# A helical minibinder against lactoylglutathione lyase

The starting design is a 77-residue minibinder that lays two helices against lactoylglutathione lyase. Helix 2 crosses the target's strands, while helix 1 mostly meets neighboring loops. All structures and binding effects described here are computed, not measured.

Target sequence: MERPGEHAAGRRAFPVVHTRHVSATARFYERLGFVPHTRHPATGEPGFVGLRRGANEIAVSGANPPPDPVVRPGGGGDRPDLAVHPGDGGARMEMFVFVDALDAVVERLRADGVPVLREPAVMPWGERVAYVADPGGNRVAVASPAGDRTPPSRPA

Starting binder sequence: SEEDKRAMKTLIKAYKIVRKAEFIVSDMIAEVESRIDNGEEELKDTLDKLEDIYEALEDIKQQLSPILMYLLRVVNQ

Predicted complex (target, then binder):
Amino acid sequence: MERPGEHAAGRRAFPVVHTRHVSATARFYERLGFVPHTRHPATGEPGFVGLRRGANEIAVSGANPPPDPVVRPGGGGDRPDLAVHPGDGGARMEMFVFVDALDAVVERLRADGVPVLREPAVMPWGERVAYVADPGGNRVAVASPAGDRTPPSRPA
Amino acid sequence: SEEDKRAMKTLIKAYKIVRKAEFIVSDMIAEVESRIDNGEEELKDTLDKLEDIYEALEDIKQQLSPILMYLLRVVNQ
Repeated sequence: MERPGEHAAGRRAFPVVHTRHVSATARFYERLGFVPHTRHPATGEPGFVGLRRGANEIAVSGANPPPDPVVRPGGGGDRPDLAVHPGDGGARMEMFVFVDALDAVVERLRADGVPVLREPAVMPWGERVAYVADPGGNRVAVASPAGDRTPPSRPA
Repeated sequence: SEEDKRAMKTLIKAYKIVRKAEFIVSDMIAEVESRIDNGEEELKDTLDKLEDIYEALEDIKQQLSPILMYLLRVVNQ
């Protein structure tokens, strides 16, 4: 076995809460026993707060998520308005899920009819991220390390 | 903002440093596994500790990802 990944860390998943009310939302989770471990900016009103309670982690983000192209009712026959995003521009949650083989995962999801909201793209720090929608219309970020760009094993 | 751009650059650097450390630990794990396969069974405790270190480095990277995503969005509008 040449990959330590088989012996190594499990992949994390945690929610990201999108809200204009970052401080109030973070304090809500503090009352549930979460402890802030990250905030930015450090002074004044934060735009981001990361919180943990044991193994459980939540991120609270003031950045607006990009608009979903749709999980809107066009699916016929269902309650169409159940997929509509909140109209207040406030809270919205997405799952952030780490996987090992991002391209393979996205292709499998696509084959199963899962909407791909954004194709895998390389982030400036090397991680690859895609976005999909779950059956309820919730945004899911799926991420992996820069998987197909294995660091060169010792060039000459 | 400029503060956001500076924070993003700093955390990208931190992420890449952790990634390099992770590769070094991964190479050490592979070496120790080979030596155990060749009979050095006393190294099994060392392997366990290296695997714990690898997991800790992965955890750091995964914790950095959400704030990096936030900063990227804020910087790019």

Binder Ser65, Pro66, Ile67 and Tyr70 cover a patch formed largely by target Phe14, Phe48, Phe96 and Phe98. Binder Ile12, Tyr15, Leu68, Met69 and Leu72 gather around target Trp125. Each step mutates the binder's running best, initially the starting design, and mutations carry forward only if predicted binding improves.

## The central strands and their flanking loops

Step 1 changes lysine 16 to isoleucine on helix 1, where the lysine only grazes target Pro124 and Trp125. In the computed evaluation, the mutation hurts binding and is dropped. The variant cannot be placed reliably on the target, and the lysine's slight contacts do not explain the loss.

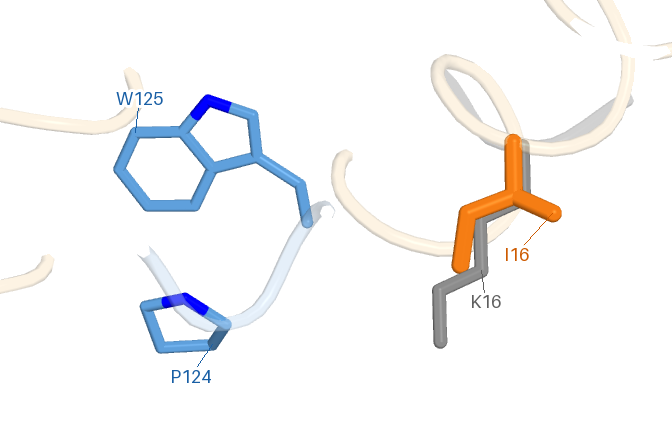
Lysine 16 to isoleucine is overlaid on the earlier pose, with the old side chain gray, the new one orange, and target Pro124 and Trp125 blue. These views use one predicted model apiece and draw its polar contacts as dashes; the discussion ignores those that don't recur across predictions.

Step 2 takes proline 66 to glycine on helix 2, where the proline rests on target Phe14 and Phe48. Next to the running best, the variant is predicted to bind about equally well, so proline stays. Glycine only brushes those rings, and polar contacts rearrange elsewhere, perhaps offsetting the reduced packing.

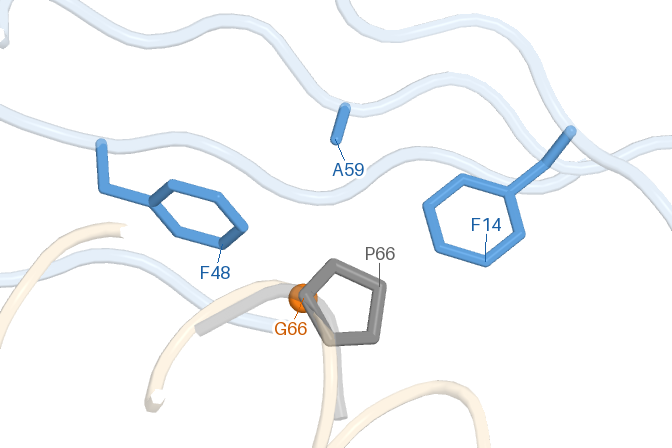
Proline 66 to glycine is shown with target Phe14, Phe48 and Ala59.

Step 3 combines glutamine 63 to arginine with isoleucine 67 to lysine on helix 2. The glutamine hydrogen-bonds to target Arg52, and the isoleucine lies against target Phe48. The resulting complex is likely looser than with the running best, and the pair is discarded. No dependable pose emerges. Putting a charge against the nonpolar phenylalanine may be costly, but this step cannot separate the mutations.

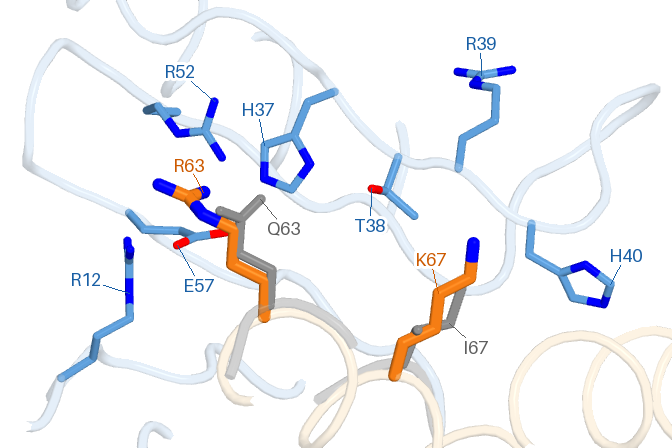
Glutamine 63 to arginine and isoleucine 67 to lysine are overlaid on the earlier pose near target His37, His40 and Arg52.

Step 4 mutates leucine 72 to lysine on helix 2, where the leucine contacts target Pro124 and Trp125. The mutation is predicted to reduce affinity sharply, so leucine remains. The variant's placement is uncertain. Leucine probably shields these rings from water, whereas lysine brings a charge that is expensive to bury.

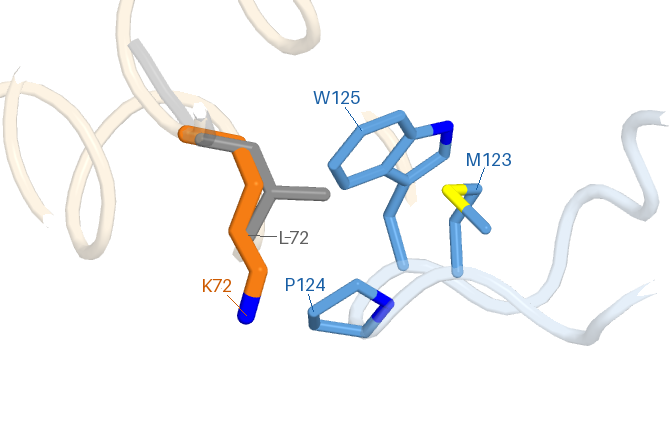
Leucine 72 to lysine is overlaid on the earlier pose beside target Met123, Pro124 and Trp125.

Step 5 changes arginine 73 to asparagine near the end of helix 2. On the target, the arginine touches Ala63, forms a salt bridge with Glu94, hydrogen-bonds to Tyr131 and lies near Arg139. Evaluated computationally, the mutation neither helps nor hurts binding appreciably and is not kept. Asparagine merely skims target Ala63 and Asn64. Relief from repulsion between the arginines may balance the lost bonds.

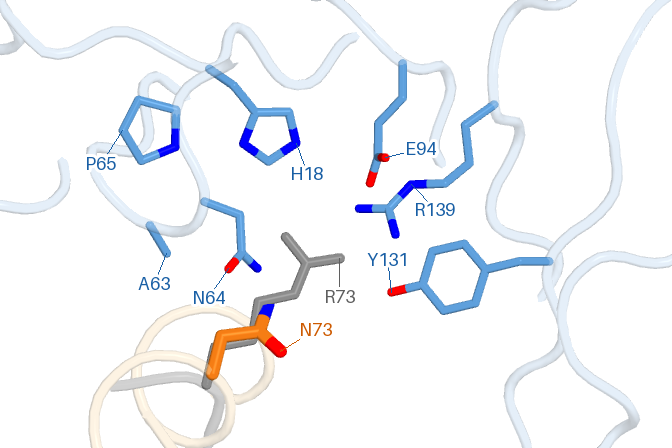
Arginine 73 to asparagine is shown with target Ala63, Glu94, Tyr131 and Arg139.

Step 6 takes tyrosine 15 to tryptophan on helix 1, where the tyrosine leans on target Trp125. The variant is expected to bind about as well as the running best, which stands. The new ring meets target Trp125, Glu127 and Pro145 and hydrogen-bonds to the Trp125 backbone. Either aromatic seems adequate, so extra contacts need not mean tighter predicted binding.

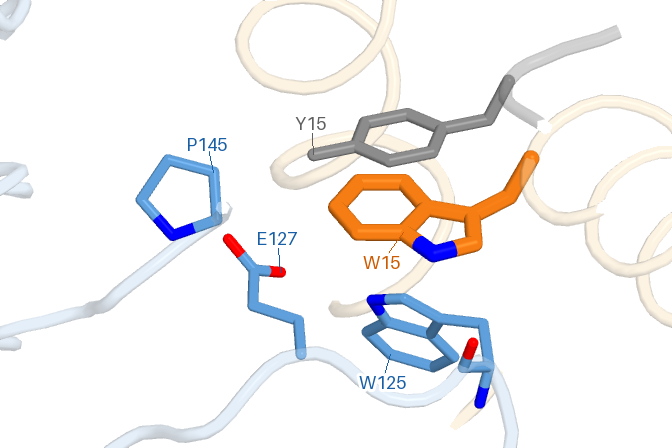
Tyrosine 15 to tryptophan is shown with target Trp125, Glu127 and Pro145.

Step 7 pairs arginine 19 to leucine on helix 1 with tyrosine 70 to asparagine on helix 2. The arginine lightly touches target Trp125, Gly126 and Ala146, while the tyrosine covers target Gly47, Phe48, Gly62 and Ala63. The complex is likely far looser, and both mutations are dropped. There is no reliable pose to inspect. Losing the broad tyrosine ring is a plausible cause, though neither mutation is tested alone.

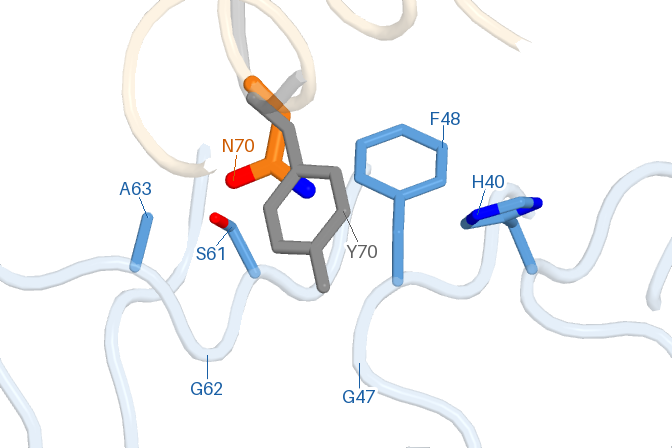
Tyrosine 70 to asparagine is overlaid on the earlier pose near target Gly47, Phe48, Gly62 and Ala63.

## The charged rim

Step 8 combines glutamine 62 to threonine with glutamine 63 to arginine on helix 2. Binder Gln62 contacts target Arg12 and Phe98 and hydrogen-bonds to the Arg12 backbone, while binder Gln63 bonds to target Arg52. Together the mutations are predicted to enhance affinity, and both enter the running best. Threonine keeps the packing without the backbone bond, and arginine lies against target His37 and Arg52 despite the latter's like charge. Packing may outweigh that repulsion, but neither mutation can take sole credit. The result suggests that binder Lys67 is the likelier liability in step 3.

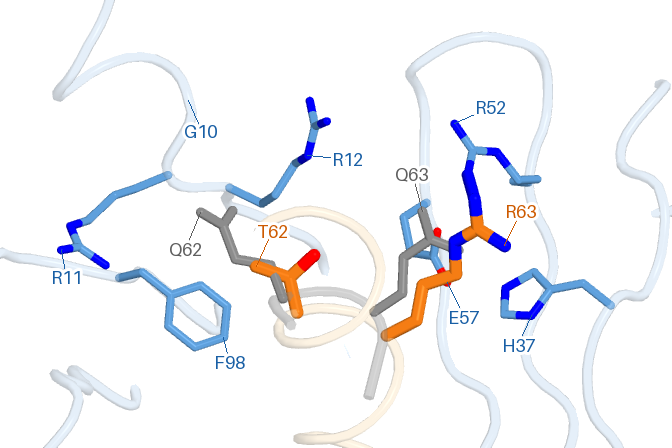
Glutamine 62 to threonine and glutamine 63 to arginine are shown with target Arg12, His37, Arg52 and Phe98.

Step 9 changes glutamate 22 to lysine, at a helix 1 position without persistent target contact. In the calculation, this charge reversal hurts binding, so glutamate stays. Lysine makes no lasting contact either, leaving the result unexplained by the interface contacts.

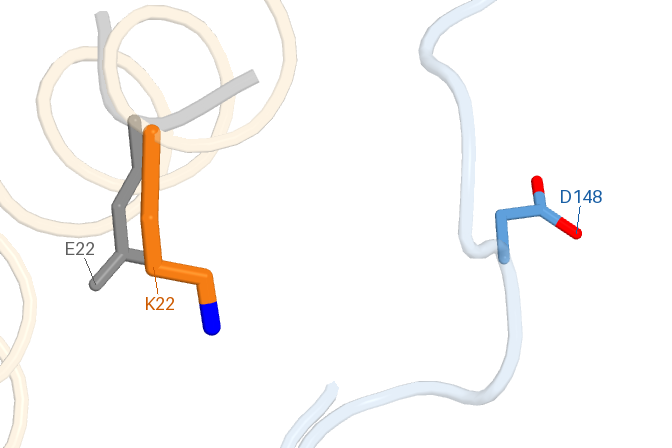
Glutamate 22 to lysine is shown with target Asp148.

Step 10 takes lysine 61 to arginine on helix 2, where the lysine just reaches target Pro145 and Asp148. Next to the running best, the variant is predicted to bind better and replaces it. Arginine settles on target Pro145, although near the like charge of target Arg11. Binder Tyr15 and Arg19 gain packing on target Glu127 and Pro145, respectively, while binder Arg73 loses its salt bridge. A closer fit around the proline may outweigh the electrostatic costs.

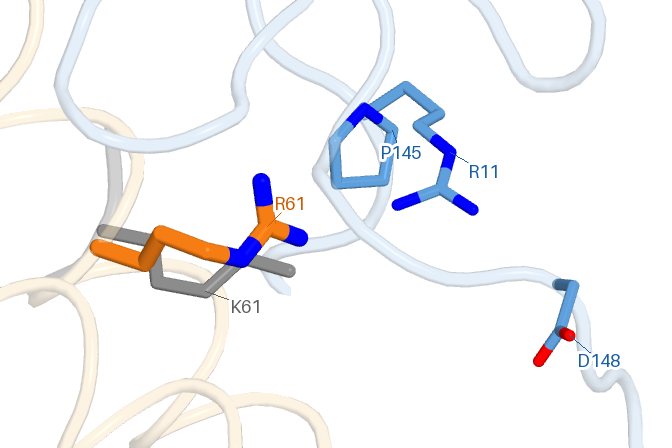
Lysine 61 to arginine is shown with target Arg11, Pro145 and Asp148.

## The target's Trp125 loop

Step 11 mutates leucine 68 to glutamate on helix 2, where the leucine presses against target Trp125. The complex is likely much looser than with the running best, so leucine is retained. The prediction settles on no clear arrangement. As at binder position 72, a charge probably makes a poor substitute for nonpolar cover over the tryptophan.

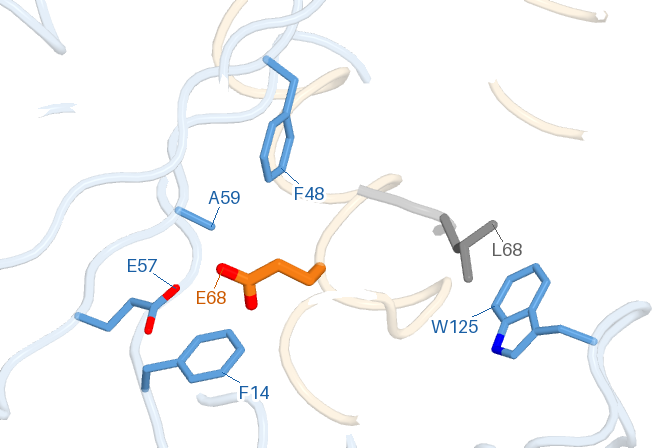
Leucine 68 to glutamate is overlaid on the earlier pose with target Phe14, Phe48 and Trp125.

Step 12 changes isoleucine 12 to tryptophan, where the isoleucine meets target Trp125 from helix 1. The mutation is predicted to reduce affinity greatly and is discarded. Its pose is uncertain, but the bulky ring may crowd a space that fits isoleucine. Hydrophobic character alone appears insufficient here.

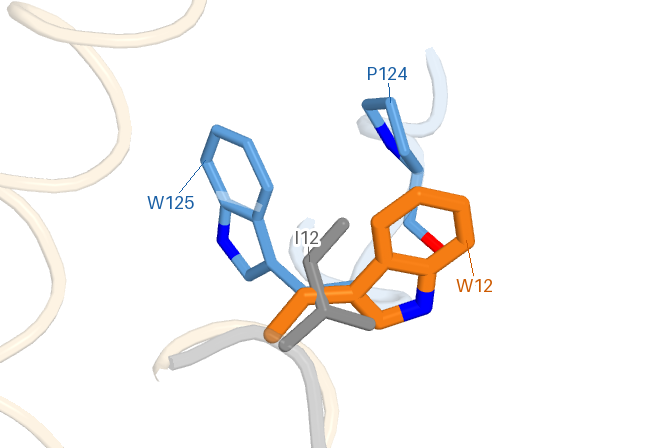
Isoleucine 12 to tryptophan is shown with target Pro124 and Trp125.

## The target's C-terminal tail

Step 13 takes glutamate 51 to phenylalanine on helix 2, where the glutamate has no consistent target partner. In the computed comparison, the mutation helps binding and is carried forward. The ring lies along target Pro152, Ser153, Arg154 and Pro155, and binder Asp48, Asp52 and Glu55 gain salt bridges to that arginine. Aromatic rings pack well against prolines, so phenylalanine may hold the tail where the acids can reach it.

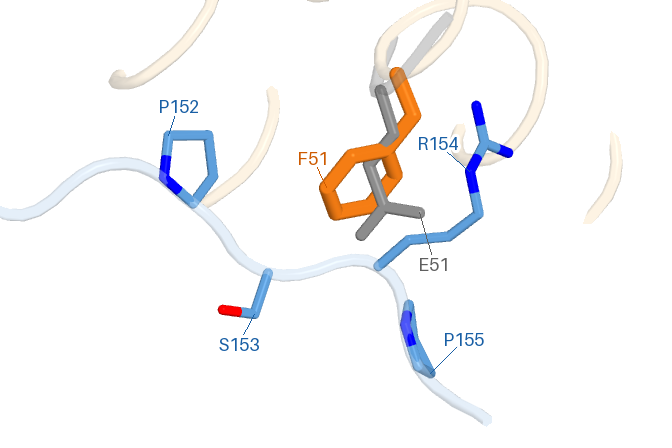
Glutamate 51 to phenylalanine is shown with target Pro152, Ser153, Arg154 and Pro155.

Step 14 changes isoleucine 29 to threonine on helix 1, where the isoleucine touches target Pro152. The variant is modelled to bind about as well as the running best and is not adopted. Threonine keeps the contact, although binder Ser26 loses its own with that proline. A smaller branched side chain apparently suffices.

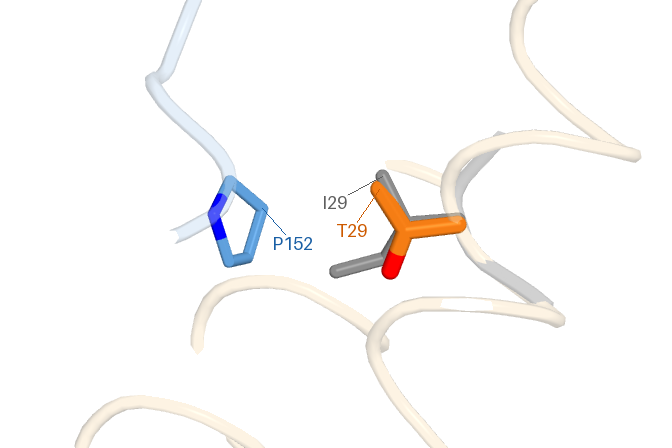
Isoleucine 29 to threonine is shown with target Pro152.

## The aromatic patches and the periphery

Step 15 pairs methionine 8 to phenylalanine on helix 1 with proline 66 to alanine on helix 2. The methionine lacks a stable contact, while the proline sits on target Phe14, Phe48 and Ala59. The complex is likely tighter, and both mutations join the running best. The new phenylalanine reaches target Pro124 and Trp125, and alanine retains target Phe14 and Phe48. Added cover on the loop could help, as could a more regular helix without proline, but their contributions are not isolated.

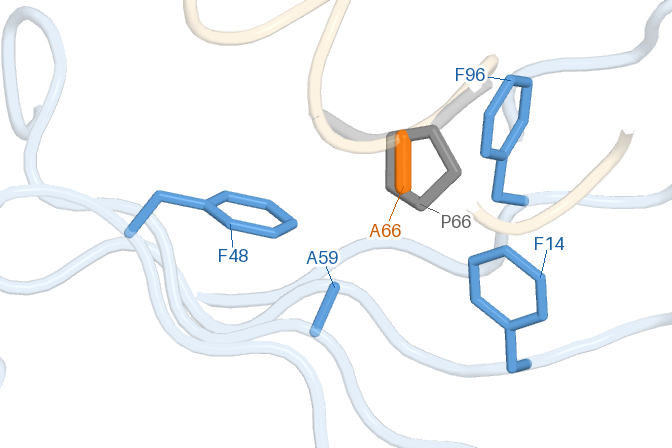
Proline 66 to alanine is shown with target Phe14, Phe48, Ala59 and Phe96.

Step 16 combines glutamate 3 to threonine with tyrosine 15 to methionine on helix 1. The glutamate grazes target His40, Pro41 and Ala42. The tyrosine now packs against target Trp125 and Ala146, hydrogen-bonding to target Glu127 and the Ala146 backbone. The pair is predicted to reduce affinity and is dropped. Threonine only brushes target His40, and methionine keeps just target Trp125. Losing the ring and its hydrogen bonds is a plausible cause, consistent with tryptophan being tolerated, though the threonine may contribute.

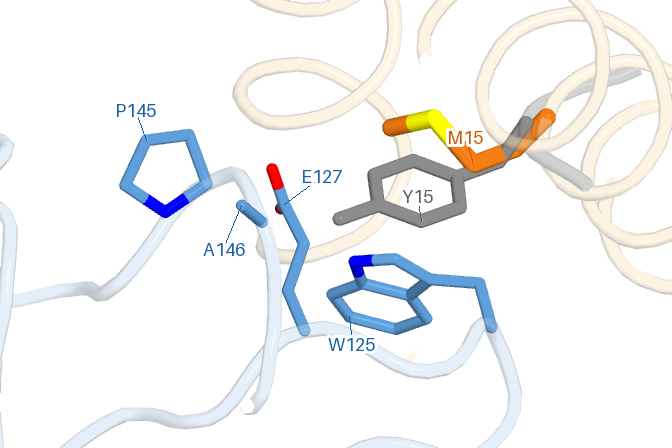
Tyrosine 15 to methionine is shown with target Trp125, Glu127, Pro145 and Ala146.

Step 17 mutates isoleucine 67 to tyrosine, at the helix 2 contact with target Phe48. The calculation finds that this hurts binding, so isoleucine stays. Tyrosine touches target Thr38, His40 and Phe48 and hydrogen-bonds to the histidine. These added contacts do not explain the loss, though the larger, more polar group may fit less comfortably.

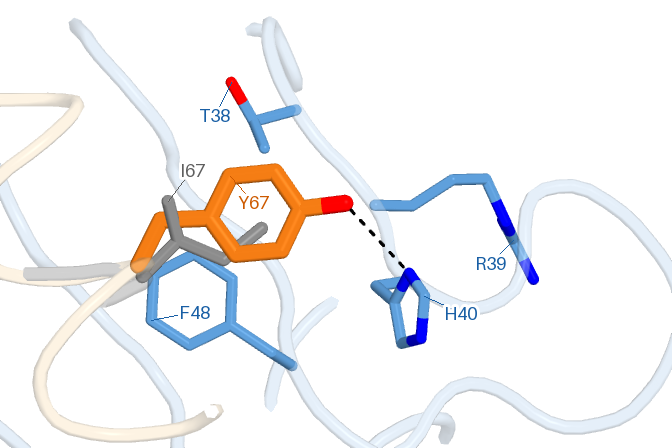
Isoleucine 67 to tyrosine is shown with target Thr38, His40 and Phe48.

Step 18 changes aspartate 48 to valine on helix 2, where the aspartate holds target Arg154 through a salt bridge and a backbone hydrogen bond. Next to the running best, the variant is predicted to bind about equally well, and aspartate remains. Valine scarcely reaches the arginine, but binder Asp52 and Glu55 may be enough to secure it.

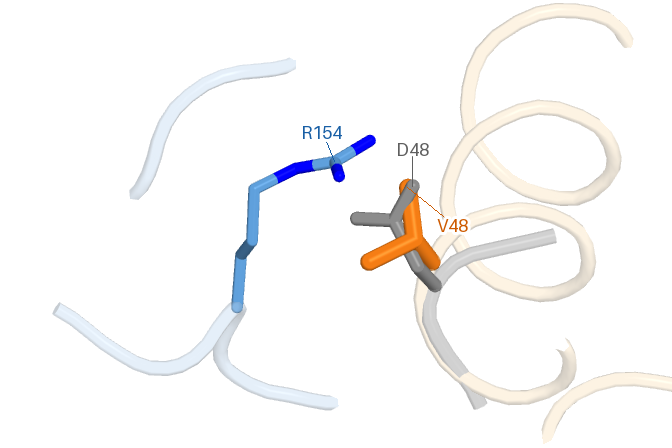
Aspartate 48 to valine is shown with target Arg154.

## The whole interface

The overall best design comes from step 15 and is predicted to bind far better than the start. It carries methionine 8 to phenylalanine, glutamate 51 to phenylalanine, lysine 61 to arginine, glutamine 62 to threonine, glutamine 63 to arginine and proline 66 to alanine.

Final binder sequence: SEEDKRAFKTLIKAYKIVRKAEFIVSDMIAEVESRIDNGEEELKDTLDKLFDIYEALEDIRTRLSAILMYLLRVVNQ

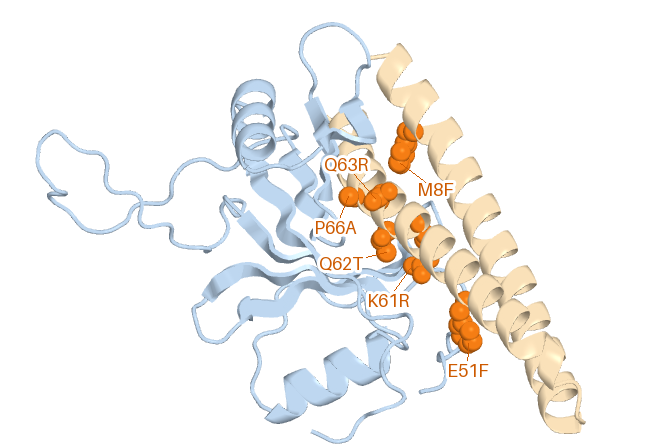
The final complex is shown with the target pale blue, the binder pale orange, and side chains that differ from the start as orange spheres.

The predictions favor a fitted nonpolar shell around target Trp125: isoleucine at binder position 12, leucines at 68 and 72, and a hydrogen-bonding aromatic at 15. Over the target's strands they favor binder Ile67, probably Tyr70, and a small residue at 66. Toward the tail they favor binder Arg61 against target Pro145 and binder Phe51 along the prolines, with acids near target Arg154. Binder Phe8 with Ala66, and Thr62 with Arg63, are supported only as pairs.

The predictions disfavor charges in place of binder Leu68 or Leu72, bulky rings at positions 12 and 67, isoleucine at 16 and lysine at 22. Binder positions 29, 48 and 73 tolerate the substitutions tried. Overall, this target appears to want nonpolar side chains of suitable size against its aromatic and proline rings, with charged groups around the edges.